Scientist: A lone tryptophan stands out in this site, on a strand of the target, a bacterial GIY-YIG nuclease family protein.

The target's sequence is MPASTPDQALGGWWLYVLRCADDSLYCGISTDVERRLAEHRSGGPRAARYVRGRAPLQELLRVALPDQPTALRCERWFKSLSRPQKLAVLAGRRVIPHASLKDGCKMGC

The minibinder starts as QEEEERRRRLLAAPIRISPNYYVIMIYVEEERRGRRRRRAYIIIYDKESGAYVVYQLPVESEEEALKYFYSIVRAALQQ

Co-folded model of the target and the binder:
């Protein structure tokens, strides 16, 4: 079995989820989550409008995905979930839809 | 004594959840700027298509990583 890190072979796209200071959840996609988090935490013009003024921000999860279309679908799917459903994903009680689960797999999509 | 910034451990054997689906966890401890960070990497792999996704999340302990791993496995089996 490969000894390399599990995310080295992917196309470099990530879905990430943050908890904001007001306990709201923010979801985004990026090719560089560290850079994106730094931008959000700065509170400057590069930070998403939603997260400005809601620091501190806590990273709860990031998911490496094979390409941008998959990352966009997963982002839209996560944003469509209710708060209890989002919390279930974050606790591992719901699995993020995998691209190979095509027919009928609509985990809140 | 330890020069490596990162240590990887298999806390549990990979679990086959269906003929073509596997869930694998790698637990990683690393030190950066004198701070120790613990993360769980959970891979959900589809053998048929070769597609996979990798969850990466901070954890406070090996126990927390295992709890999350088995929660993911249980959720995947219910699909």
């Amino acid at each position: 079995m490969p000894a390399s890190t599990p995310d080295q072979a992917l196309g470099g796209w990530w879905l990430y989820v943050l908890r904001c200071a007001d306990d709201s959840l923010y979801c985004g996609i990026s090719t560089d989550v560290e850079r994106r988090l730094a931008e959000h935490r700065s509170g400057g013009p590069r930070a998403a409008r939603y997260v400005r003024g809601r620091a501190p921000l806590q990273e709860l999860l990031r998911v490496a995905l094979p390409d941008q279309p998959t990352a966009l679908r997963c982002e839209r799917w996560f944003k469509s979930l209710s708060r209890p459903q989002k919390l279930a994903v974050l606790a591992g009680r719901r699995v993020i839809p995998h691209a190979s689960l095509k027919d009928g797999c609509k985990m809140g999509c | 004594q330890e020069e490596e910034e990162r240590r990887r451990r298999l806390l549990a054997a990979p679990i086959r959840i269906s003929p073509n689906y596997y869930v694998i966890m790698i637990y990683v401890e690393e030190e950066r700027r004198g701070r120790r960070r613990r993360r769980a990497y959970i891979i959900i792999y589809d053998k048929e298509s070769g597609a996979y996704v990798v969850y990466q999340l901070p954890v406070e302990s090996e126990e927390e990583a295992l709890k999350y791993f088995y929660s993911i496995v249980r959720a995947a089996l219910q699909q």

Colleague: Every structure and outcome here is a model's prediction, plausible but untested. That tryptophan is the target's W14. The binder's fourth strand initially pairs with the backbone of target R62 and A64, while its helix lies against target A91, G92 and R93.

Scientist: What happens with I44A, Y52K, P58A and Y68K together?

Colleague: Predicted binding is weaker. On the fourth strand, Y52 rests against target L10, a contact lysine gives up. In the helix, Y68 covers target A91 and G92, whereas lysine keeps only A91. Binder positions 44 and 58 have little contact either way. Losing the rings may matter, but no substitution is isolated. The starting design remains the incumbent.

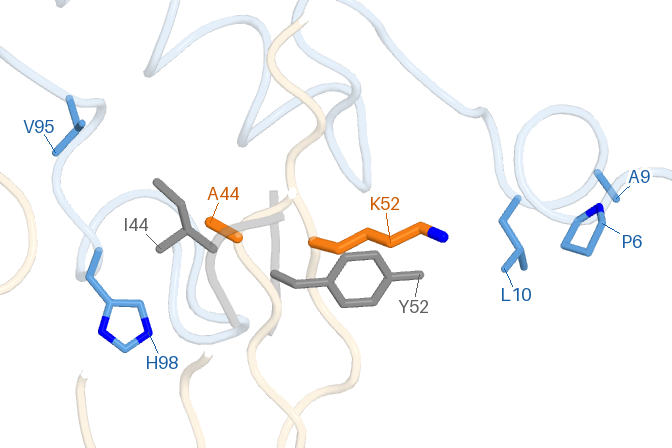
Y52K and I44A near target L10, V95 and H98, with old side chains gray, new ones orange and target residues blue. Only one of the repeated predictions is pictured each time, with dashes for its possible hydrogen bonds; only those that persist from model to model count as bonds in the text.

Scientist: And R6W, Y41M, Y52E and Y68N?

Colleague: This design is predicted to bind much more weakly, with no reliable placement on the target. It removes tyrosines that cover target P6, L10 and the A91–G92 stretch, while binder R6 only grazes target T5. Lost nonpolar contact is a plausible cause.

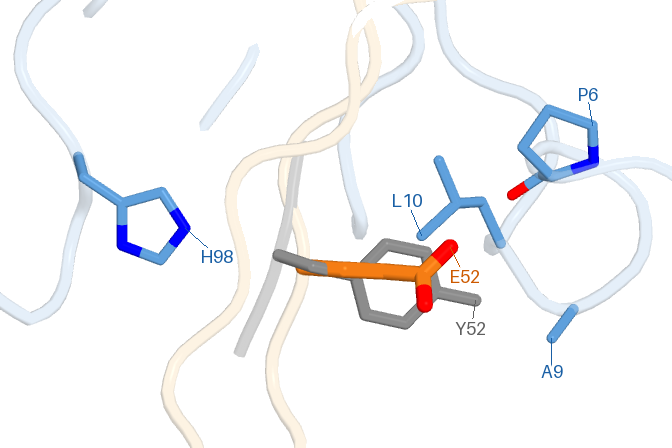
Y52E, overlaid on the incumbent's pose, near target P6 and L10.

Scientist: What about Y68F alone, in the helix?

Colleague: It is computed to be favorable and is carried forward. Phenylalanine covers target A91 and G92 just as tyrosine does, so this nonpolar patch may simply have no use for a hydroxyl. The contacts show no clear gain, and binder R39 even loses its salt bridge to target E59.

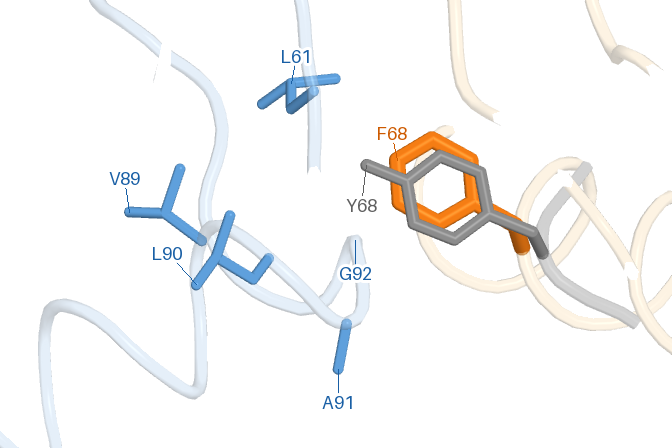
Y68F beside target L90, A91 and G92.

Scientist: And F68R at the same position?

Colleague: Predicted affinity is much lower. Arginine hydrogen-bonds to the backbone of target L90 but no longer covers A91 and G92. Although the helix gains other hydrogen bonds too, they apparently cannot replace a flat ring against this loop. F68 stays.

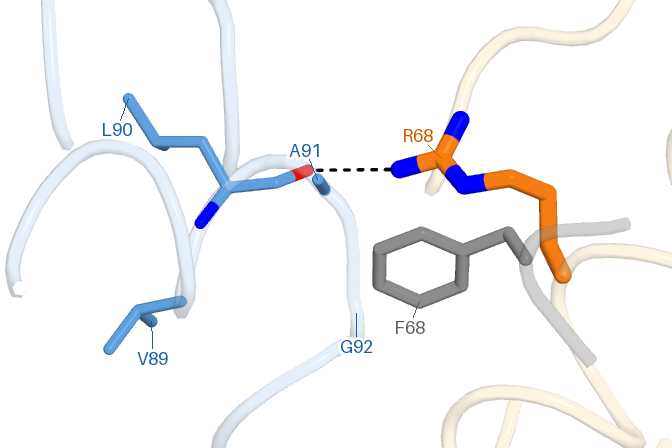
F68R near target L90, A91 and G92.

Scientist: How does S71N fare, a turn further along?

Colleague: The design is predicted to bind more tightly and becomes the incumbent. Serine lies against target G92. Asparagine also reaches R93 and hydrogen-bonds to the A91 backbone, while binder F68 gains contact with target L90. The longer amide probably suits the loop's exposed backbone.

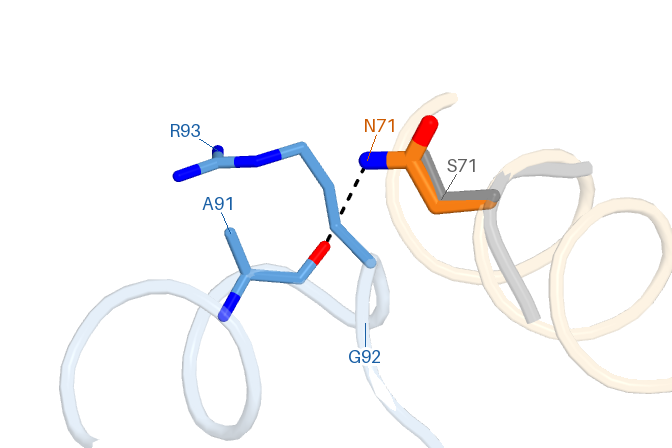
S71N with target A91, G92 and R93.

Scientist: What does V53S do on the fourth strand?

Colleague: It is predicted to be tolerated, with no real change. Both side chains touch target H98. The pose shifts, so that binder Y52 gains target P66 while binder V54 loses target P6, perhaps an even trade. The incumbent keeps valine.

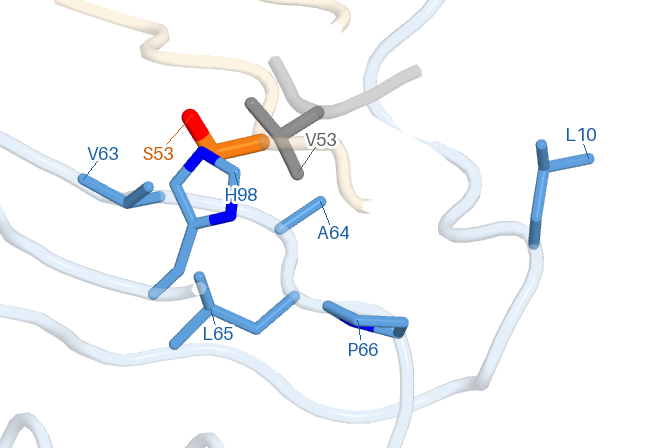
V53S near target L65, P66 and H98.

Scientist: What follows from Y21K, P58L, A75I and L77F?

Colleague: Predicted binding is far weaker, so none is kept. Y21, on the second strand, hydrogen-bonds to the backbone of target L101, which lysine only brushes. Binder positions 58 and 77 remain peripheral. In the helix, I75 extends alanine's contact with target R93 to R94 and V95, but binder I72 loses its backbone bond to target G92. The added bulk may displace the helix.

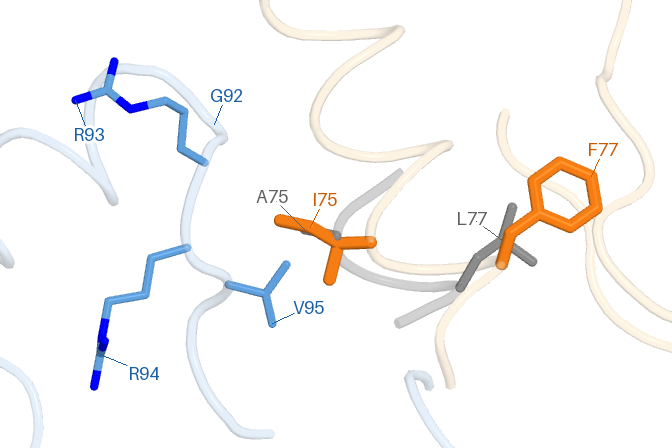
A75I and L77F, with target G92, R93, R94 and V95.

Scientist: And Y41D, Y52P, V53I and F68R?

Colleague: The combination is computed to be very unfavorable. Y41, on the third strand, covers target P6 and hydrogen-bonds to D7; aspartate does neither well. Proline, a poor strand former, mostly loses target L10, and the pose shifts. Binder I53 adds target L65, but R68 again trades the ring's coverage for a bond to target L90. F68R is predicted to be very damaging alone, so the others are hard to judge.

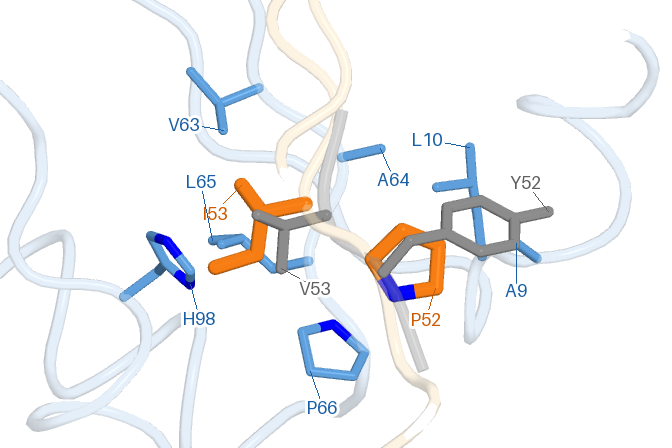
V53I and Y52P near target L10, L65 and H98.

Scientist: What about Y41F, Y52W and Y55I?

Colleague: Predicted affinity falls sharply, and no dependable pose emerges. Phenylalanine lacks the hydroxyl that Y41 offers target D7, and tryptophan adds bulk beside target L10. On the fourth strand, Y55 nestles against target L61, V63 and I96 and hydrogen-bonds to the I96 backbone, which an isoleucine side chain cannot do. Any of these could contribute.

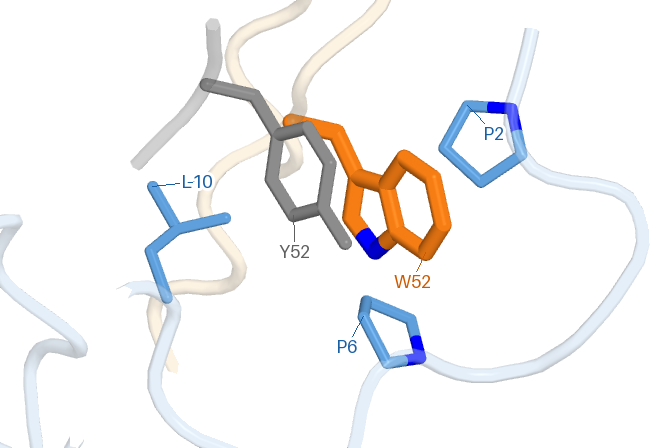
Y52W, superimposed on the incumbent's pose, near target P6 and L10.

Scientist: Does R8H, in a loop near the binder's start, change anything?

Colleague: Predicted binding is about the same. Arginine skims target T5 and histidine skims A3, so little seems at stake. The incumbent stands.

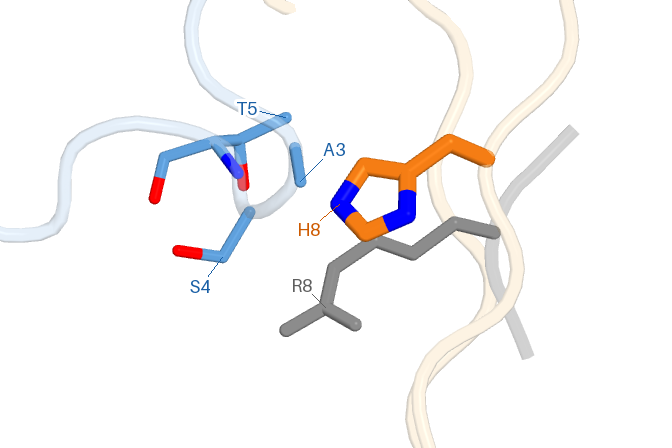
R8H near target A3, S4 and T5.

Scientist: How do A51M, V53I and A76V turn out?

Colleague: Together they are predicted to be advantageous, and all are carried forward. On the fourth strand, A51 has no lasting contact, whereas methionine reaches target P66 and S100. Isoleucine keeps valine's contact with target H98 and adds L65. Helix position 76 only grazes target V95 either way. Longer nonpolar side chains probably fill space along the strand, though the credit cannot be divided.

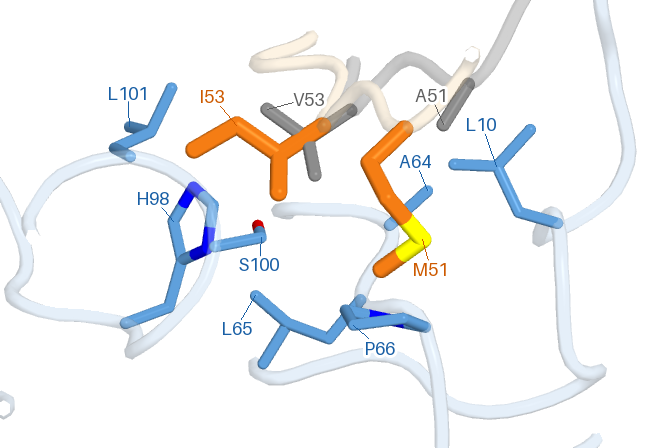
V53I and A51M among target L65, P66, H98 and S100.

Scientist: And Y41F, V54T and Y55L?

Colleague: This design is predicted to bind far more weakly, and its position on the target is uncertain. Y41 and V54 both lean on target P6, and threonine makes that contact more polar. Leucine removes the hydroxyl with which Y55 can bond to target I96. The three effects cannot be separated.

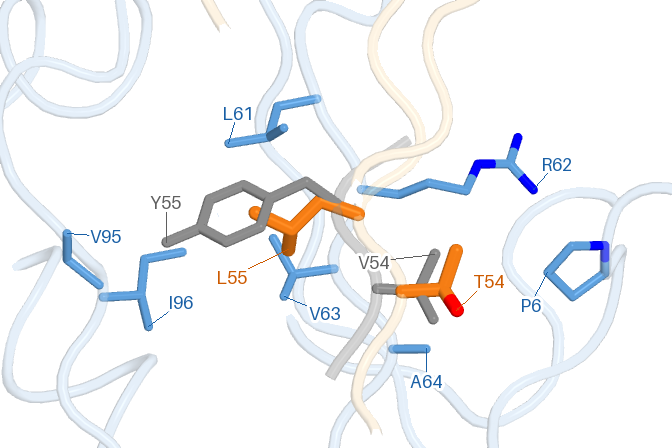
Y55L and V54T, laid onto the incumbent's pose, near target P6, L61 and I96.

Scientist: What comes of I44V, S49L, V54T and Q56V?

Colleague: Predicted binding is stronger, making this the incumbent. The pose shifts. Position 44, on the third strand, moves from target L101 to H98, adding a hydrogen bond through backbone. In the following loop, leucine reaches target H98 and K102, where serine has no stable partner. Position 54 moves from target P6 to L10, and V56 adds target W14 to glutamine's contact with R62; both keep their backbone pairing. Binder R39 gains a salt bridge to target D7, while binder Y52 leaves target L10.

Valine and threonine favor strands, which may help, but the gain belongs to the group. V54T appears in the previous design too, so it does not decide the outcome by itself.

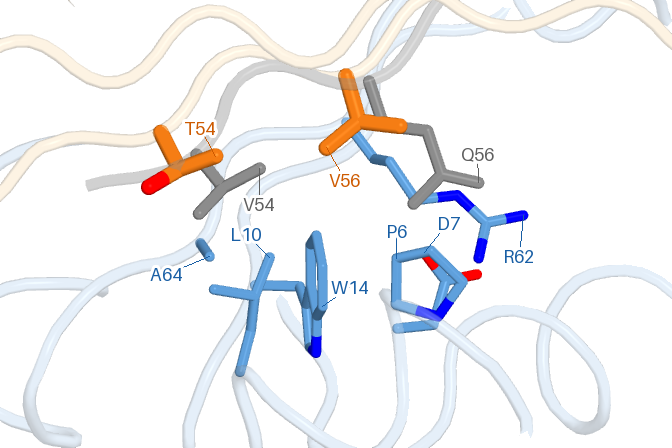
Q56V and V54T with target L10, W14, R62 and A64.

Scientist: What does Y55L do on its own?

Colleague: Predicted affinity is lower. Leucine still touches target L61 and I96 but loses tyrosine's hydrogen bond to the I96 backbone, and binder M51 loses its bond to target H98. This spot seems to want both a nonpolar body and a polar tip, so Y55 stays.

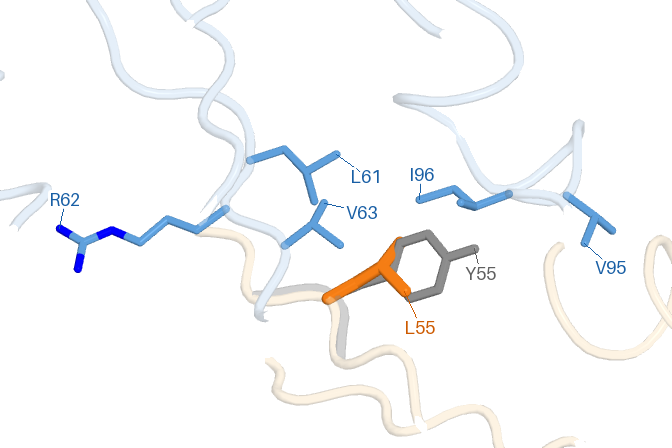
Y55L between target L61 and I96.

Scientist: And Y22D, Y52G and Y55L together?

Colleague: They are predicted to be severely damaging, leaving no trustworthy pose. Binder Y22 has no persistent target contact and Y52 only slight ones, so contacts do not explain the drop beyond Y55L alone. Aspartate and glycine both form strands poorly and might unsettle the binder's own sheet.

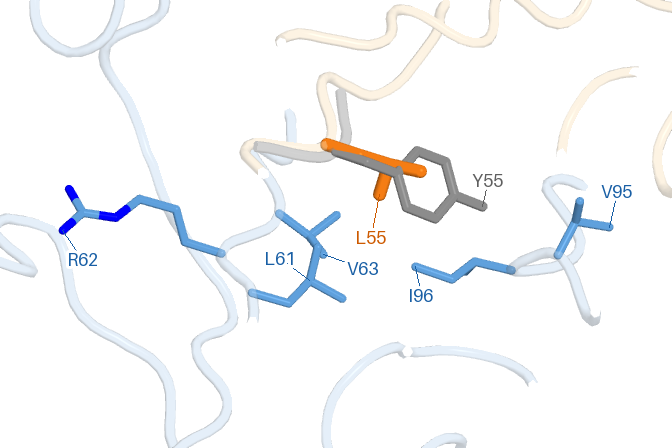
Y55L, overlaid on the incumbent's pose, near target L61, V63 and I96.

Scientist: What about R39Q, I53S and Y55L?

Colleague: Predicted binding is much weaker, without a convincing pose. On the third strand, R39 forms salt bridges with target D7 and E34, which neutral glutamine cannot. I53 now sits among target L65, I96, H98 and L101, a space serine would probably underfill, even though V53S makes little difference in the earlier pose. Either loss could compound Y55L.

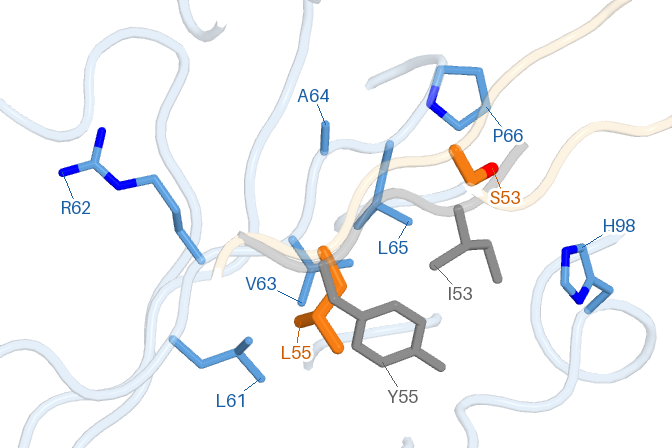
I53S and Y55L, placed on the incumbent's pose, near target L61, L65 and H98.

Scientist: How do T54I, N71T and A75Y compare?

Colleague: They are computed to be highly unfavorable. Isoleucine keeps threonine's backbone pairing and its contact with target L10. Threonine at 71 loses asparagine's bond to target A91, and tyrosine at 75 presses on target V95, which alanine only brushes. Binder R39 also loses target D7. As with A75I, bulk may crowd the loop, but that is never tested alone.

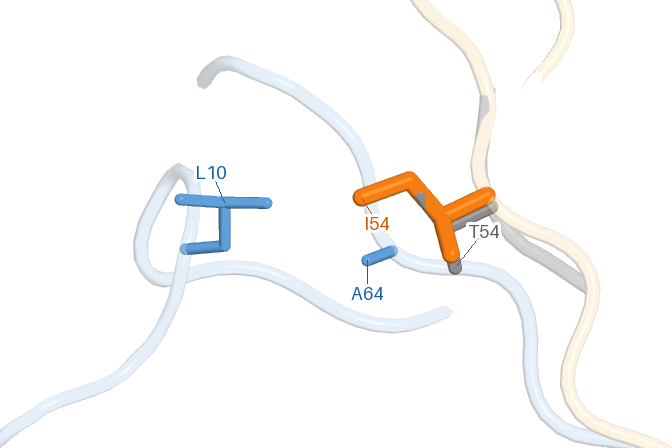
T54I beside target L10 and A64.

Scientist: And V56L, N71E and Q79F?

Colleague: The design is predicted to bind more weakly and is set aside. Leucine keeps target W14 and the backbone bond to R62 but loses valine's snug contact with R62. Glutamate cannot donate asparagine's hydrogen bond to target A91, and it loses R93 despite their opposite charges. At the binder's end, phenylalanine finds no regular partner. The first two seem the likelier causes.

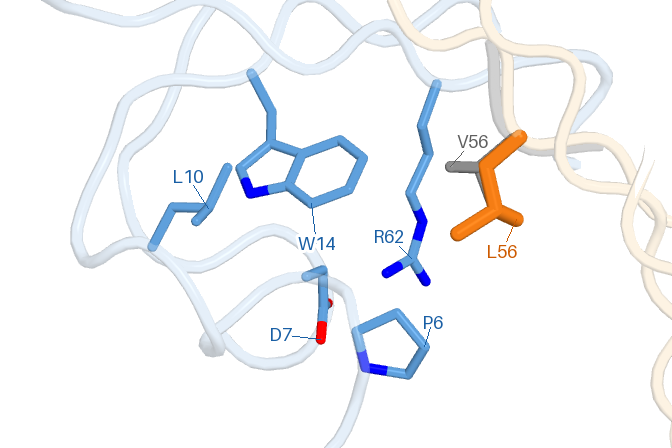
V56L near target W14 and R62.

Scientist: What about R8V?

Colleague: Predicted affinity is essentially unchanged, and the incumbent stays. Neither loop residue holds a target contact. Binder R39 loses target D7 and binder Y41 loses target L10, which suggests those contacts are dispensable.

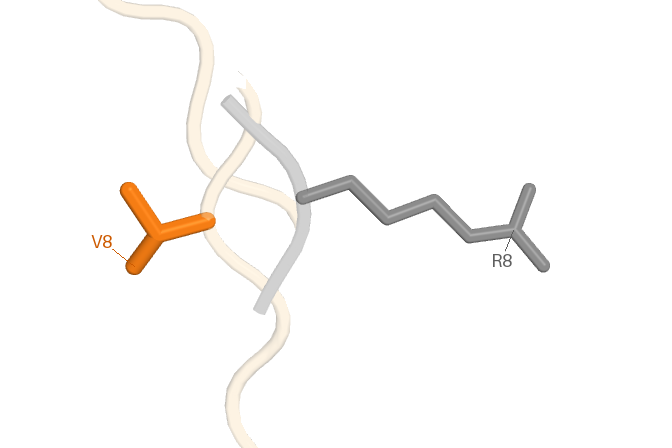
R8V, with no target residue close enough to be drawn.

Scientist: Which design is best overall?

Colleague: The one carrying I44V, S49L, A51M, V53I, V54T, Q56V, Y68F, S71N and A76V. It is predicted to bind far more tightly than the starting design, with a confidently modelled interface.

Its sequence is QEEEERRRRLLAAPIRISPNYYVIMIYVEEERRGRRRRRAYIIVYDKELGMYITYVLPVESEEEALKFFYNIVRAVLQQ

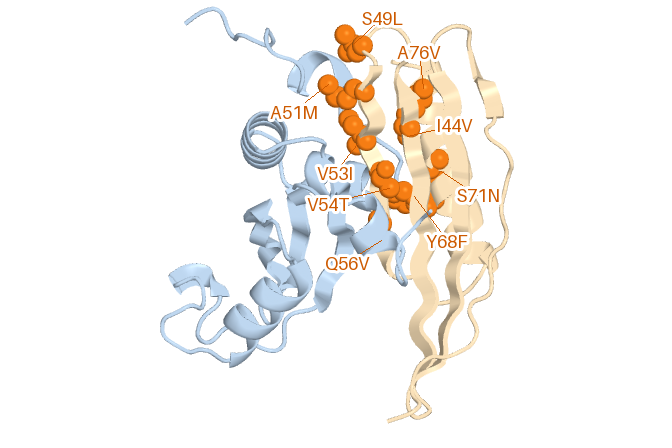
The final complex, with the target pale blue, the binder pale orange and side chains that differ from the start as orange spheres.

Scientist: So what does this target want from a binder?

Colleague: The predictions favor a strand paired with target R62 and A64, with compact, branched side chains at binder positions 54 and 56 facing target L10 and W14. Nonpolar residues at binder 44, 49, 51 and 53 gather around target H98, while binder Y41 covers target P6 and binder R39 meets acidic partners. Support for these comes mostly from grouped substitutions.

Single substitutions give firmer guidance. They favor tyrosine at binder 55, reaching the target's I96 backbone; phenylalanine at 68, over target A91 and G92; and asparagine at 71, bonding to the target's A91 backbone. Binder position 8 matters little. The predictions argue against a positive charge at 68 and leucine at 55 and, more tentatively, against bulk at 75 or strand-breaking residues at 52.